A minibinder against a ribosomal protein acetyltransferase

The target was the 30S ribosomal protein S5 alanine N-acetyltransferase of an Oceanospirillaceae bacterium, or possibly one domain of it.

Target sequence: MLPKPDFHTRHGHIRLIVASDAAELLDYYWRNRTHLAPWEPAPAPDFYKQQNMLDRILEAEGEFHAGKQIKLGVFNTNNKLLASIDFSQIVWGPMQACFLGYSIDAQHQGKGLMQEFLEPCIGFVFQKIGLHRIQASYMTNNQRSGKLLEKLGFEKEGIAKQYLKIGGQWHDHVLTAKISSYSTPNQ

Starting binder, 63 residues: MDEELERMSKDELIERVVDLYGSDPDYPELIIDPAQRAEAKAVLANVSKDDLRVLIRTLLARQ

Predicted starting complex, target first:
């Protein structure tokens, strides 16, 4: 069973997104749709439904209990969802790795907040969850994500050609990873 | 309150959503521009009346 994350930073409360957050998640995706669209695959035509948010949350809850995903939200004091942080596709055994996805509210961009939120989450995944490797990718022209990941200690490992279809076109992504300093040392 | 929202047409609910987001201090500034307002309404036309009410209630609860 994975330990439950629960952190407070200067600007947010970071915890699992739960079923009672479905309306906040709907609000988050709706109000951020324009700012996120250049960087993410298009949602399904019927995506903006509270039931679809609830279904995604319940699936993520099952994945958490199975040790396969950690789906986090960053909430302010009014319980508004400011950012989404997702450690997905957790694989154990000899790999001990996951993928990191994240997004932040449009109004909160460019203020160092995503770094503030991600640092304790990455530390938790390495130290408390015990993974060895966190993988993250970004579109080659997404300089903001590239600089953020570099500041967080992620290193470039390659280019995934035509990695995701976004805005009707296939886009190359930079592949990055961060390796735990707390994992079992190389023999 | 809830009675007002239940009486509103879909077009009225869409207008209310866009107006509330346009006046919300946390609102992404793009919805105020006439072209972006039209785009927002086109997307909201695919959203059910019940889900439009969820958006309205969520914003009002933060006042």
């Amino acid at each position: 069973m994975l330990p439950k994350p629960d952190f407070h930073t200067r600007h947010g409360h970071i915890r699992l997104i739960v079923a009672s957050d479905a309306a906040e998640l709907l609000d988050y995706y709706w109000r951020n749709r324009t700012h996120l669209a250049p960087w993410e695959p298009a949602p399904a035509p019927d995506f903006y439904k509270q039931q679809n948010m609830l279904d995604r949350i319940l699936e993520a809850e099952g994945e958490f209990h199975a040790g396969k995903q950690i789906k986090l939200g960053v909430f302010n004091t009014n319980n508004k969802l400011l950012a989404s942080i997702d450690f997905s596709q957790i694989v154990w055994g000899p790999m001990q790795a996951c993928f990191l996805g994240y997004s932040i509210d449009a109004q909160h961009q460019g203020k160092g907040l995503m770094q503030e939120f991600l640092e304790p989450c990455i530390g938790f995944v390495f130290q408390k969850i015990g993974l060895h490797r966190i993988q993250a990718s970004y579109m080659t022209n997404n300089q903001r994500s590239g600089k953020l990941l570099e500041k967080l200690g992620f290193e470039k490992e390659g280019i995934a050609k035509q990695y995701l279809k976004i805005g009707g076109q296939w886009h190359d992504h930079v592949l990055t990873a961060k390796i735990s300093s707390y994992s079992t040392p190389n023999q | 309150m809830d009675e007002e929202l239940e009486r509103m047409s879909k077009d009225e609910l869409i207008e209310r959503v866009v107006d509330l987001y346009g006046s919300d201090p946390d609102y992404p500034e793009l919805i105020i521009d006439p072209a972006q307002r039209a785009e927002a309404k086109a997307v909201l036309a695919n959203v059910s009346k019940d889900d439009l009410r969820v958006l309205i209630r969520t914003l009002l609860a933060r006042q």

The site was largely helical, with target Ala23, Leu26 and Trp30 offering nonpolar surface among the charges of Glu24, Asp27, Arg31 and Arg33. Nearby loops supplied Tyr48, Lys49 and Lys80. All structures and binding outcomes were computed, with none measured in a laboratory. Each variant was built on the best design so far, the incumbent, and compared with it.

1. The first variant combined p.Glu39Trp and p.Asn46Met in binder helix 4. Glu39 had formed a salt bridge with target Arg33, and Asn46 had grazed target Pro45. The pair was judged likely to be detrimental to binding. No reliable pose emerged. Tryptophan could not replace the charge pairing, although methionine may have shared the blame.

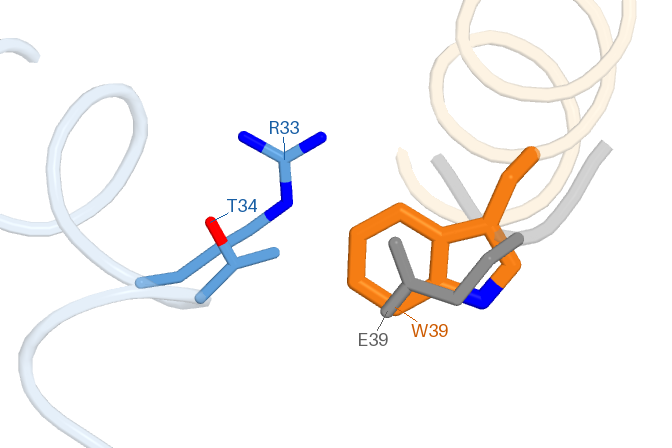
The p.Glu39Trp change beside target Arg33 and Thr34, with the old side chain gray, the new one orange and target residues blue. Each close-up shows one of several predicted models, with close polar atoms joined by dashes; the discussion ignores those that don't recur across predictions.

2. The change p.Tyr27Asn replaced a loop residue that had only brushed target Gln107. It was expected to tighten binding, and was retained. Asn27 lightly touched target Arg31 and Gln107, while binder Leu55 lost contact with target Asp27. A small polar residue may have suited this polar edge, but the contacts offered little explanation.

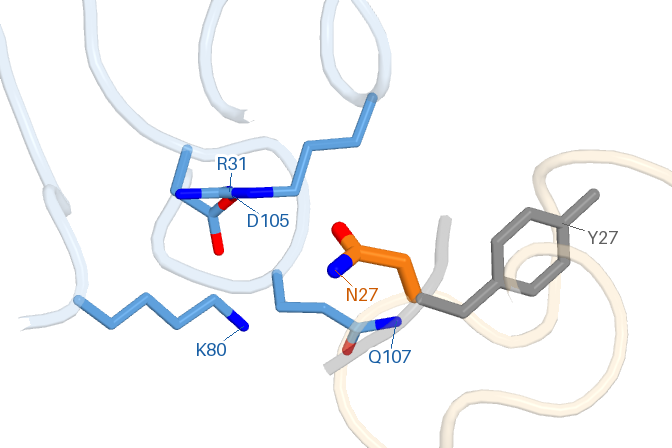
The p.Tyr27Asn change with target Arg31, Lys80, Asp105 and Gln107.

3. Next came p.Asn46Tyr, p.Ser48Pro and p.Thr58Val. Asn46 had skimmed target Pro45, loop residue Ser48 had lacked a steady partner, and Thr58 in helix 5 had rested on target Asp27. The computed verdict was improvement, and all three were kept. Tyr46 still only skimmed Pro45, but Pro48 packed against target Lys49, and Val58 reached target Ala23 as well as Asp27. Added nonpolar contact plausibly helped, though no change could be credited separately.

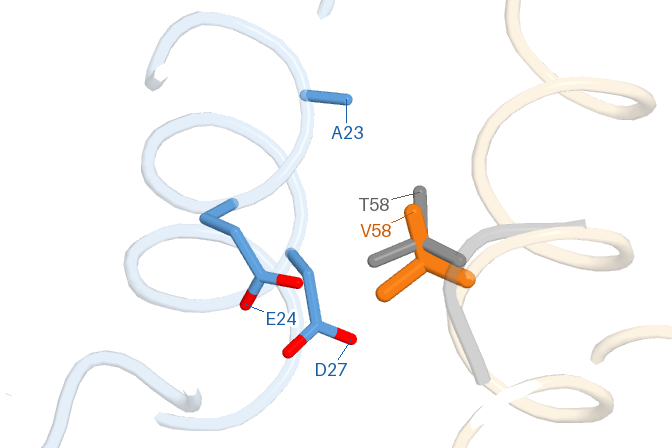
The p.Thr58Val change with target Ala23, Glu24 and Asp27.

4. At the start of helix 3, p.Pro28Leu replaced a residue in faint contact with target Gln107. It was predicted to be strongly detrimental to binding. Leu28 found no steady partner, binder Val43 traded target Trp30 for Arg33, and binder Leu55 also lost Trp30. These distant effects suggested that the rigid proline had helped position the binder.

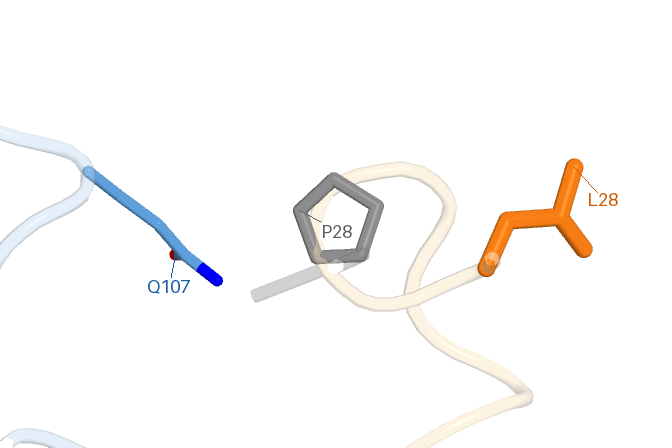
The p.Pro28Leu change with target Gln107.

5. This variant joined p.Tyr21His in helix 2 with p.Leu55Ile in helix 5. Tyr21 had lain against target Trp30 and Arg31, and Leu55 against target Leu26, Asp27 and Trp30. Binding was expected to be much weaker. His21 preserved the packing and hydrogen-bonded to Asp27, but Ile55 touched only Leu26. Binder Val43 again moved from Trp30 to Arg33, and binder Val58 lost Asp27. Poorer coverage of Trp30 was a plausible cause, though neither change was isolated.

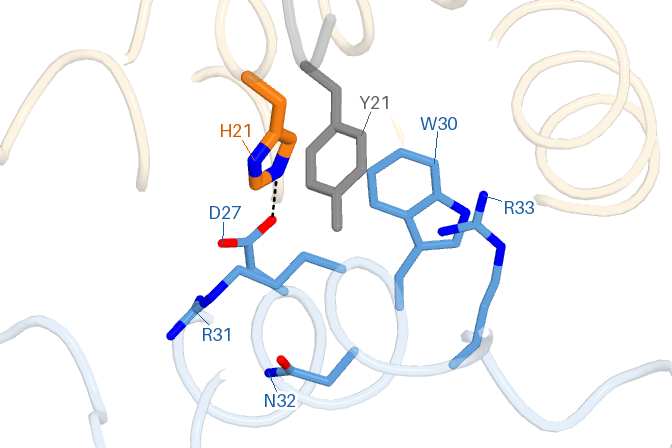
The p.Tyr21His change with target Asp27, Trp30, Arg31, Asn32 and Arg33.

6. The change p.Ala40Leu enlarged a helix 4 residue that had sat against target Trp30. The modelled verdict for binding was severe impairment. No dependable pose was found, probably because the space beside the indole ring suited a methyl group and little more.

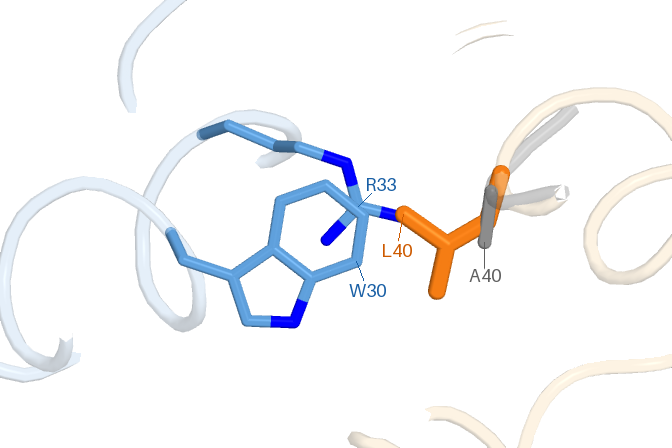
The p.Ala40Leu change with target Trp30 and Arg33, overlaid on the earlier design's pose.

7. The changes p.Asp26Glu, p.Ala40Trp and p.Tyr46Trp came together. The backbone of loop residue Asp26 had hydrogen-bonded to target Gln107, Ala40 had met target Trp30, and Tyr46 had grazed target Pro45. The set was judged likely to harm binding greatly. The complex could not be placed with confidence. Crowding at position 40 would fit the preceding result, without clearing the other changes.

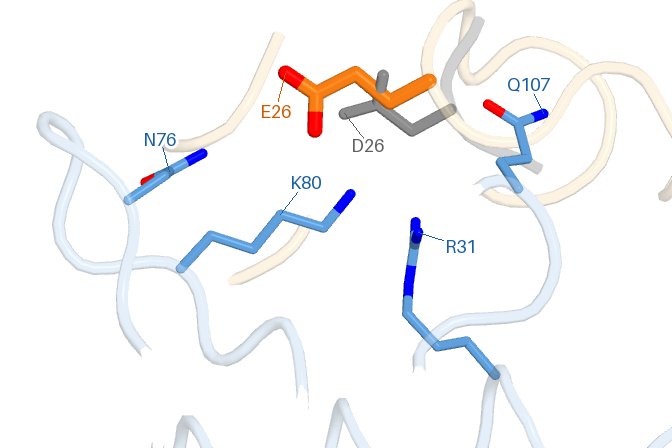
The p.Asp26Glu change with target Arg31, Asn76, Lys80 and Gln107, overlaid on the earlier design's pose.

8. This variant carried p.Pro28Leu, p.Ala40Leu and p.Leu59Trp. Pro28 had brushed target Gln107 and Ala40 had contacted target Trp30, while Leu59 in helix 5 had no steady partner. Far weaker binding was predicted, and the pose was uncertain. The first two changes had each been unfavorable alone, so little could be learned about Trp59.

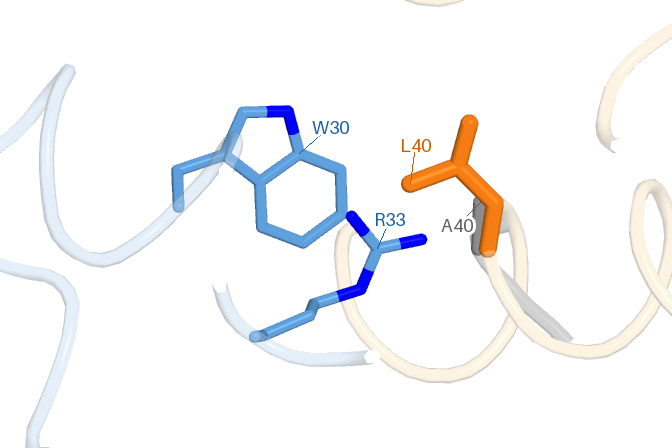
The p.Ala40Leu change with target Trp30 and Arg33, superposed on the earlier design's pose.

9. Next were p.Asp26Pro, p.Leu55Gln and p.Arg62Leu. Asp26 had made its backbone bond to target Gln107, and Leu55 had covered target Leu26, Asp27 and Trp30. Arg62 in helix 5 had formed salt bridges with target Glu24 and Asp27, despite nearby positive charges on target Arg31 and Lys80. The computed verdict was major impairment, with no credible pose. Constraining the loop, making a nonpolar contact polar and removing the salt bridges could each have contributed.

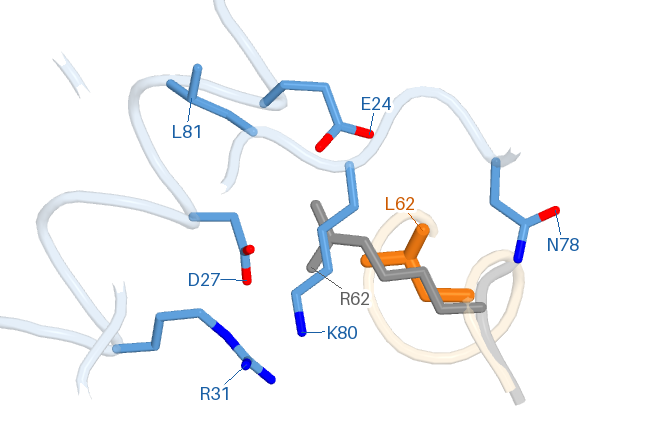
The p.Arg62Leu change with target Glu24, Asp27, Arg31, Asn78, Lys80 and Leu81, overlaid on the earlier design's pose.

10. The changes p.Asp24Asn and p.Ile32Thr were paired. Loop residue Asp24 had lightly touched target Arg31, and Ile32 in helix 3 had no steady partner. The pair was predicted to be highly beneficial for binding, and both were carried forward. Neither new residue held a steady target contact, but binder Asp26 and Asn27 now packed against Arg31, with Asp26 forming a salt bridge to it. Removing a neighboring negative charge may have let the loop settle around the arginine, though a contribution from Thr32 could not be excluded.

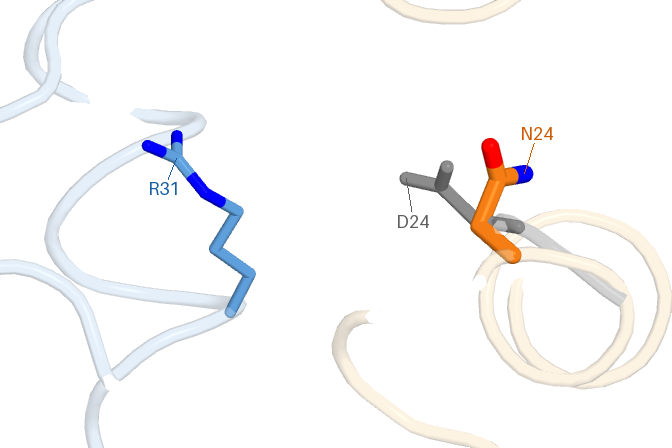
The p.Asp24Asn change with target Arg31.

11. The changes p.Asn27Gln, p.Val43Tyr and p.Asp51Glu each enlarged a contact residue. Asn27 had hydrogen-bonded to the backbone of target Arg31, and Val43 in helix 4 had touched target Trp30 and Tyr48. Asp51 in helix 5 had met target Lys49 and hydrogen-bonded to the backbone of target Gln50. Binding was expected to weaken greatly. No reliable pose remained, perhaps because longer side chains overshot their backbone partners or tyrosine crowded the target's rings.

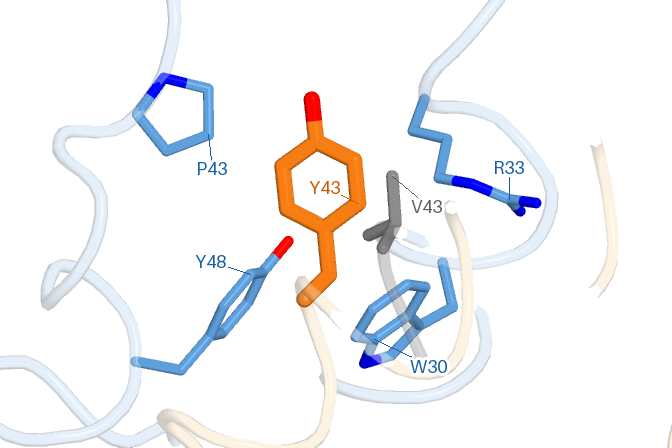
The p.Val43Tyr change with target Trp30, Arg33, Pro43 and Tyr48.

12. This variant combined p.Glu29Asp, p.Ala40Gly and p.Arg62Ile. Glu29 in helix 3 had grazed target Thr34, Ala40 had abutted target Trp30, and Arg62 had paired with target Glu24 and Asp27. The predicted verdict was severe impairment, without a trustworthy pose. Glycine removed the contacting methyl group and can destabilize a helix, while isoleucine could form no salt bridge. Any of the three changes might have mattered.

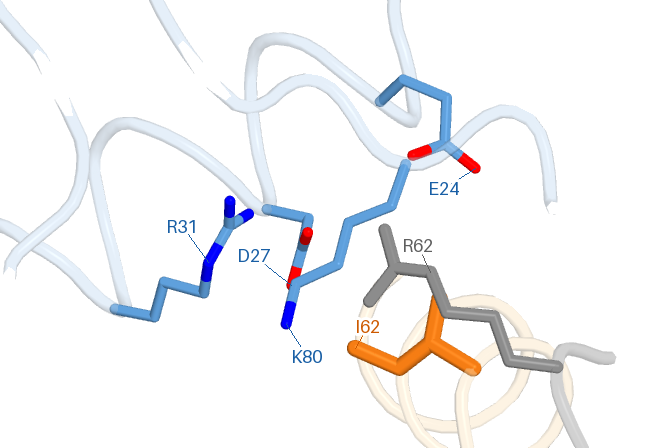
The p.Arg62Ile change with target Glu24, Asp27, Arg31 and Lys80, overlaid on the earlier design's pose.

13. Alone, p.Glu29Ser shortened the residue that had skimmed target Thr34. It was judged likely to be very detrimental to binding. Ser29 had no steady partner, but losing so faint a contact did not explain so large an effect.

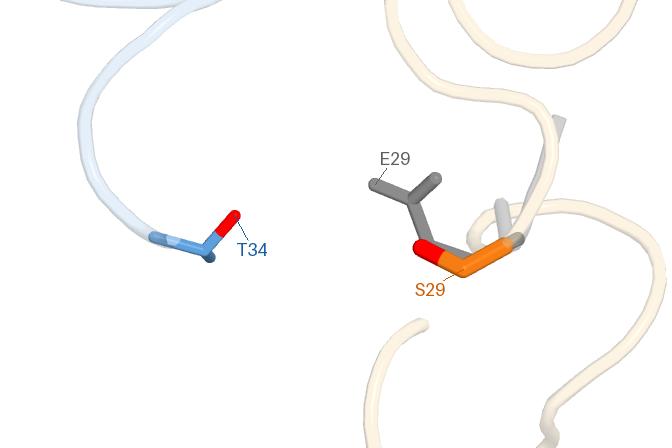
The p.Glu29Ser change with target Thr34.

14. The next pair was p.Pro48Lys and p.Leu55Val. Pro48 had leaned on target Lys49, and Leu55 on target Leu26, Asp27 and Trp30. Much weaker binding was expected, and no pose was convincing. The new lysine may have repelled Lys49, or valine may have lacked leucine's reach.

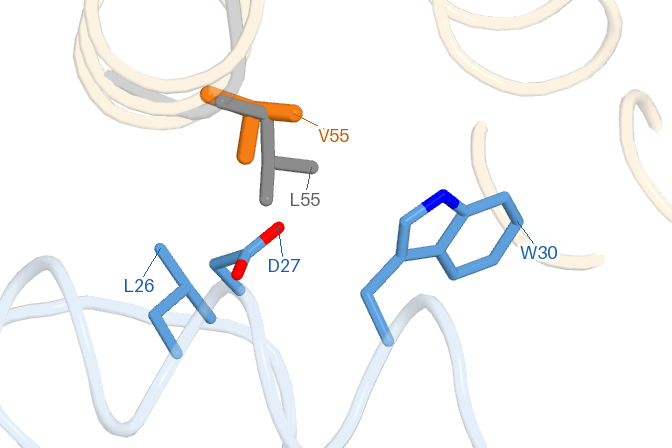
The p.Leu55Val change with target Leu26, Asp27 and Trp30, overlaid on the earlier design's pose.

15. The changes p.Tyr21Phe, p.Val54Leu and p.Leu55Ile were combined. Tyr21 had hydrogen-bonded to target Asp27 and packed against it, Trp30 and Arg31. In helix 5, Val54 had touched target Ala23, Leu26 and Gln50, beside Leu55 on its usual patch. The modelled verdict for binding was heavy impairment, with the pose unresolved. Loss of the tyrosine hydroxyl or altered packing around Leu26 could have been responsible.

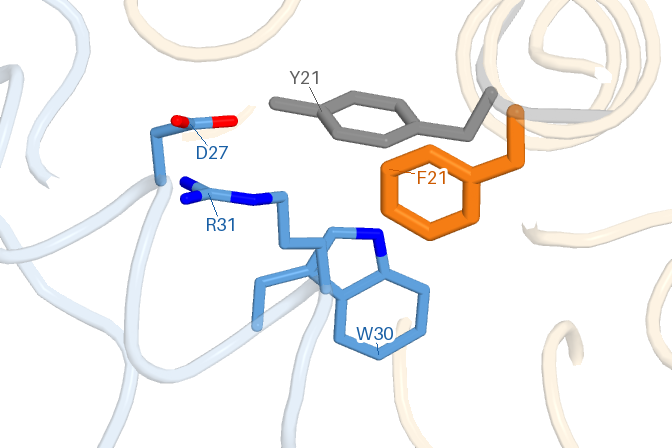
The p.Tyr21Phe change with target Asp27, Trp30 and Arg31, overlaid on the earlier design's pose.

16. In helix 4, p.Leu44Phe replaced another residue that had rested on target Trp30. It was predicted to be strongly detrimental to binding. No reliable pose was obtained, suggesting that a rigid ring fitted this space less well than leucine.

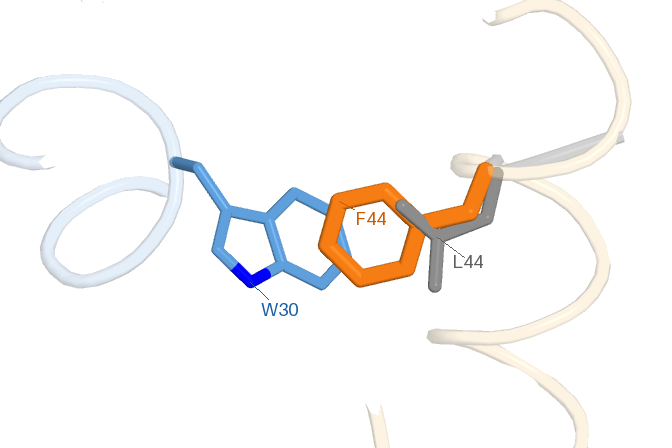
The p.Leu44Phe change with target Trp30, overlaid on the earlier design's pose.

The best design overall was variant 10, carrying p.Asp24Asn, p.Tyr27Asn, p.Ile32Thr, p.Asn46Tyr, p.Ser48Pro and p.Thr58Val. Its interface was modelled with confidence, and it was predicted to bind far better than the starting design.

Final binder: MDEELERMSKDELIERVVDLYGSNPDNPELITDPAQRAEAKAVLAYVPKDDLRVLIRVLLARQ

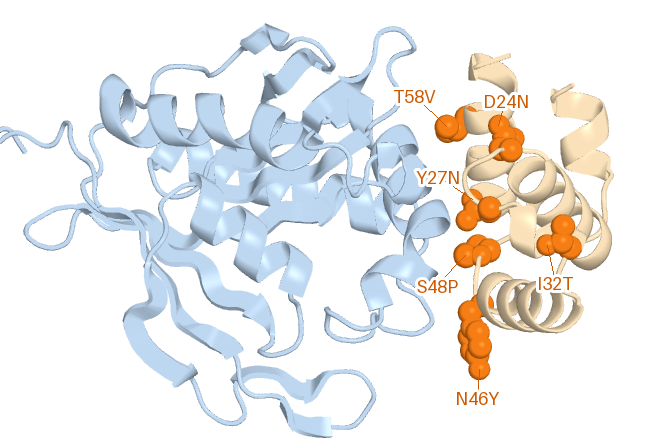
The whole final complex, with the target pale blue, the binder pale orange and side chains differing from the start shown as orange spheres.

The predictions favored a close nonpolar fit around target Trp30, supplied by binder Val17, Tyr21, Ala40, Val43, Leu44 and Leu55, with Val54 and Val58 extending it over target Ala23 and Leu26. Around this core, the preferred design matched charges: binder Arg62 with target Glu24 and Asp27, binder Glu39 with target Arg33, and binder Asp26 with target Arg31 and Lys80. Binder Tyr21 hydrogen-bonded to target Asp27, while the short polar side chains of binder Asn27 and Asp51 reached the target backbone.

The clearest things to avoid in the binder were extra bulk at Ala40 or Leu44 and replacement of Pro28 or Glu29, despite their slight contacts. Every variant that altered binder Leu55, Arg62 or Glu39 also fared worse, though always alongside other changes. Overall, the predictions favored preserving the fit around Trp30 and refining the edges with modest nonpolar contacts and a polar loop facing target Arg31.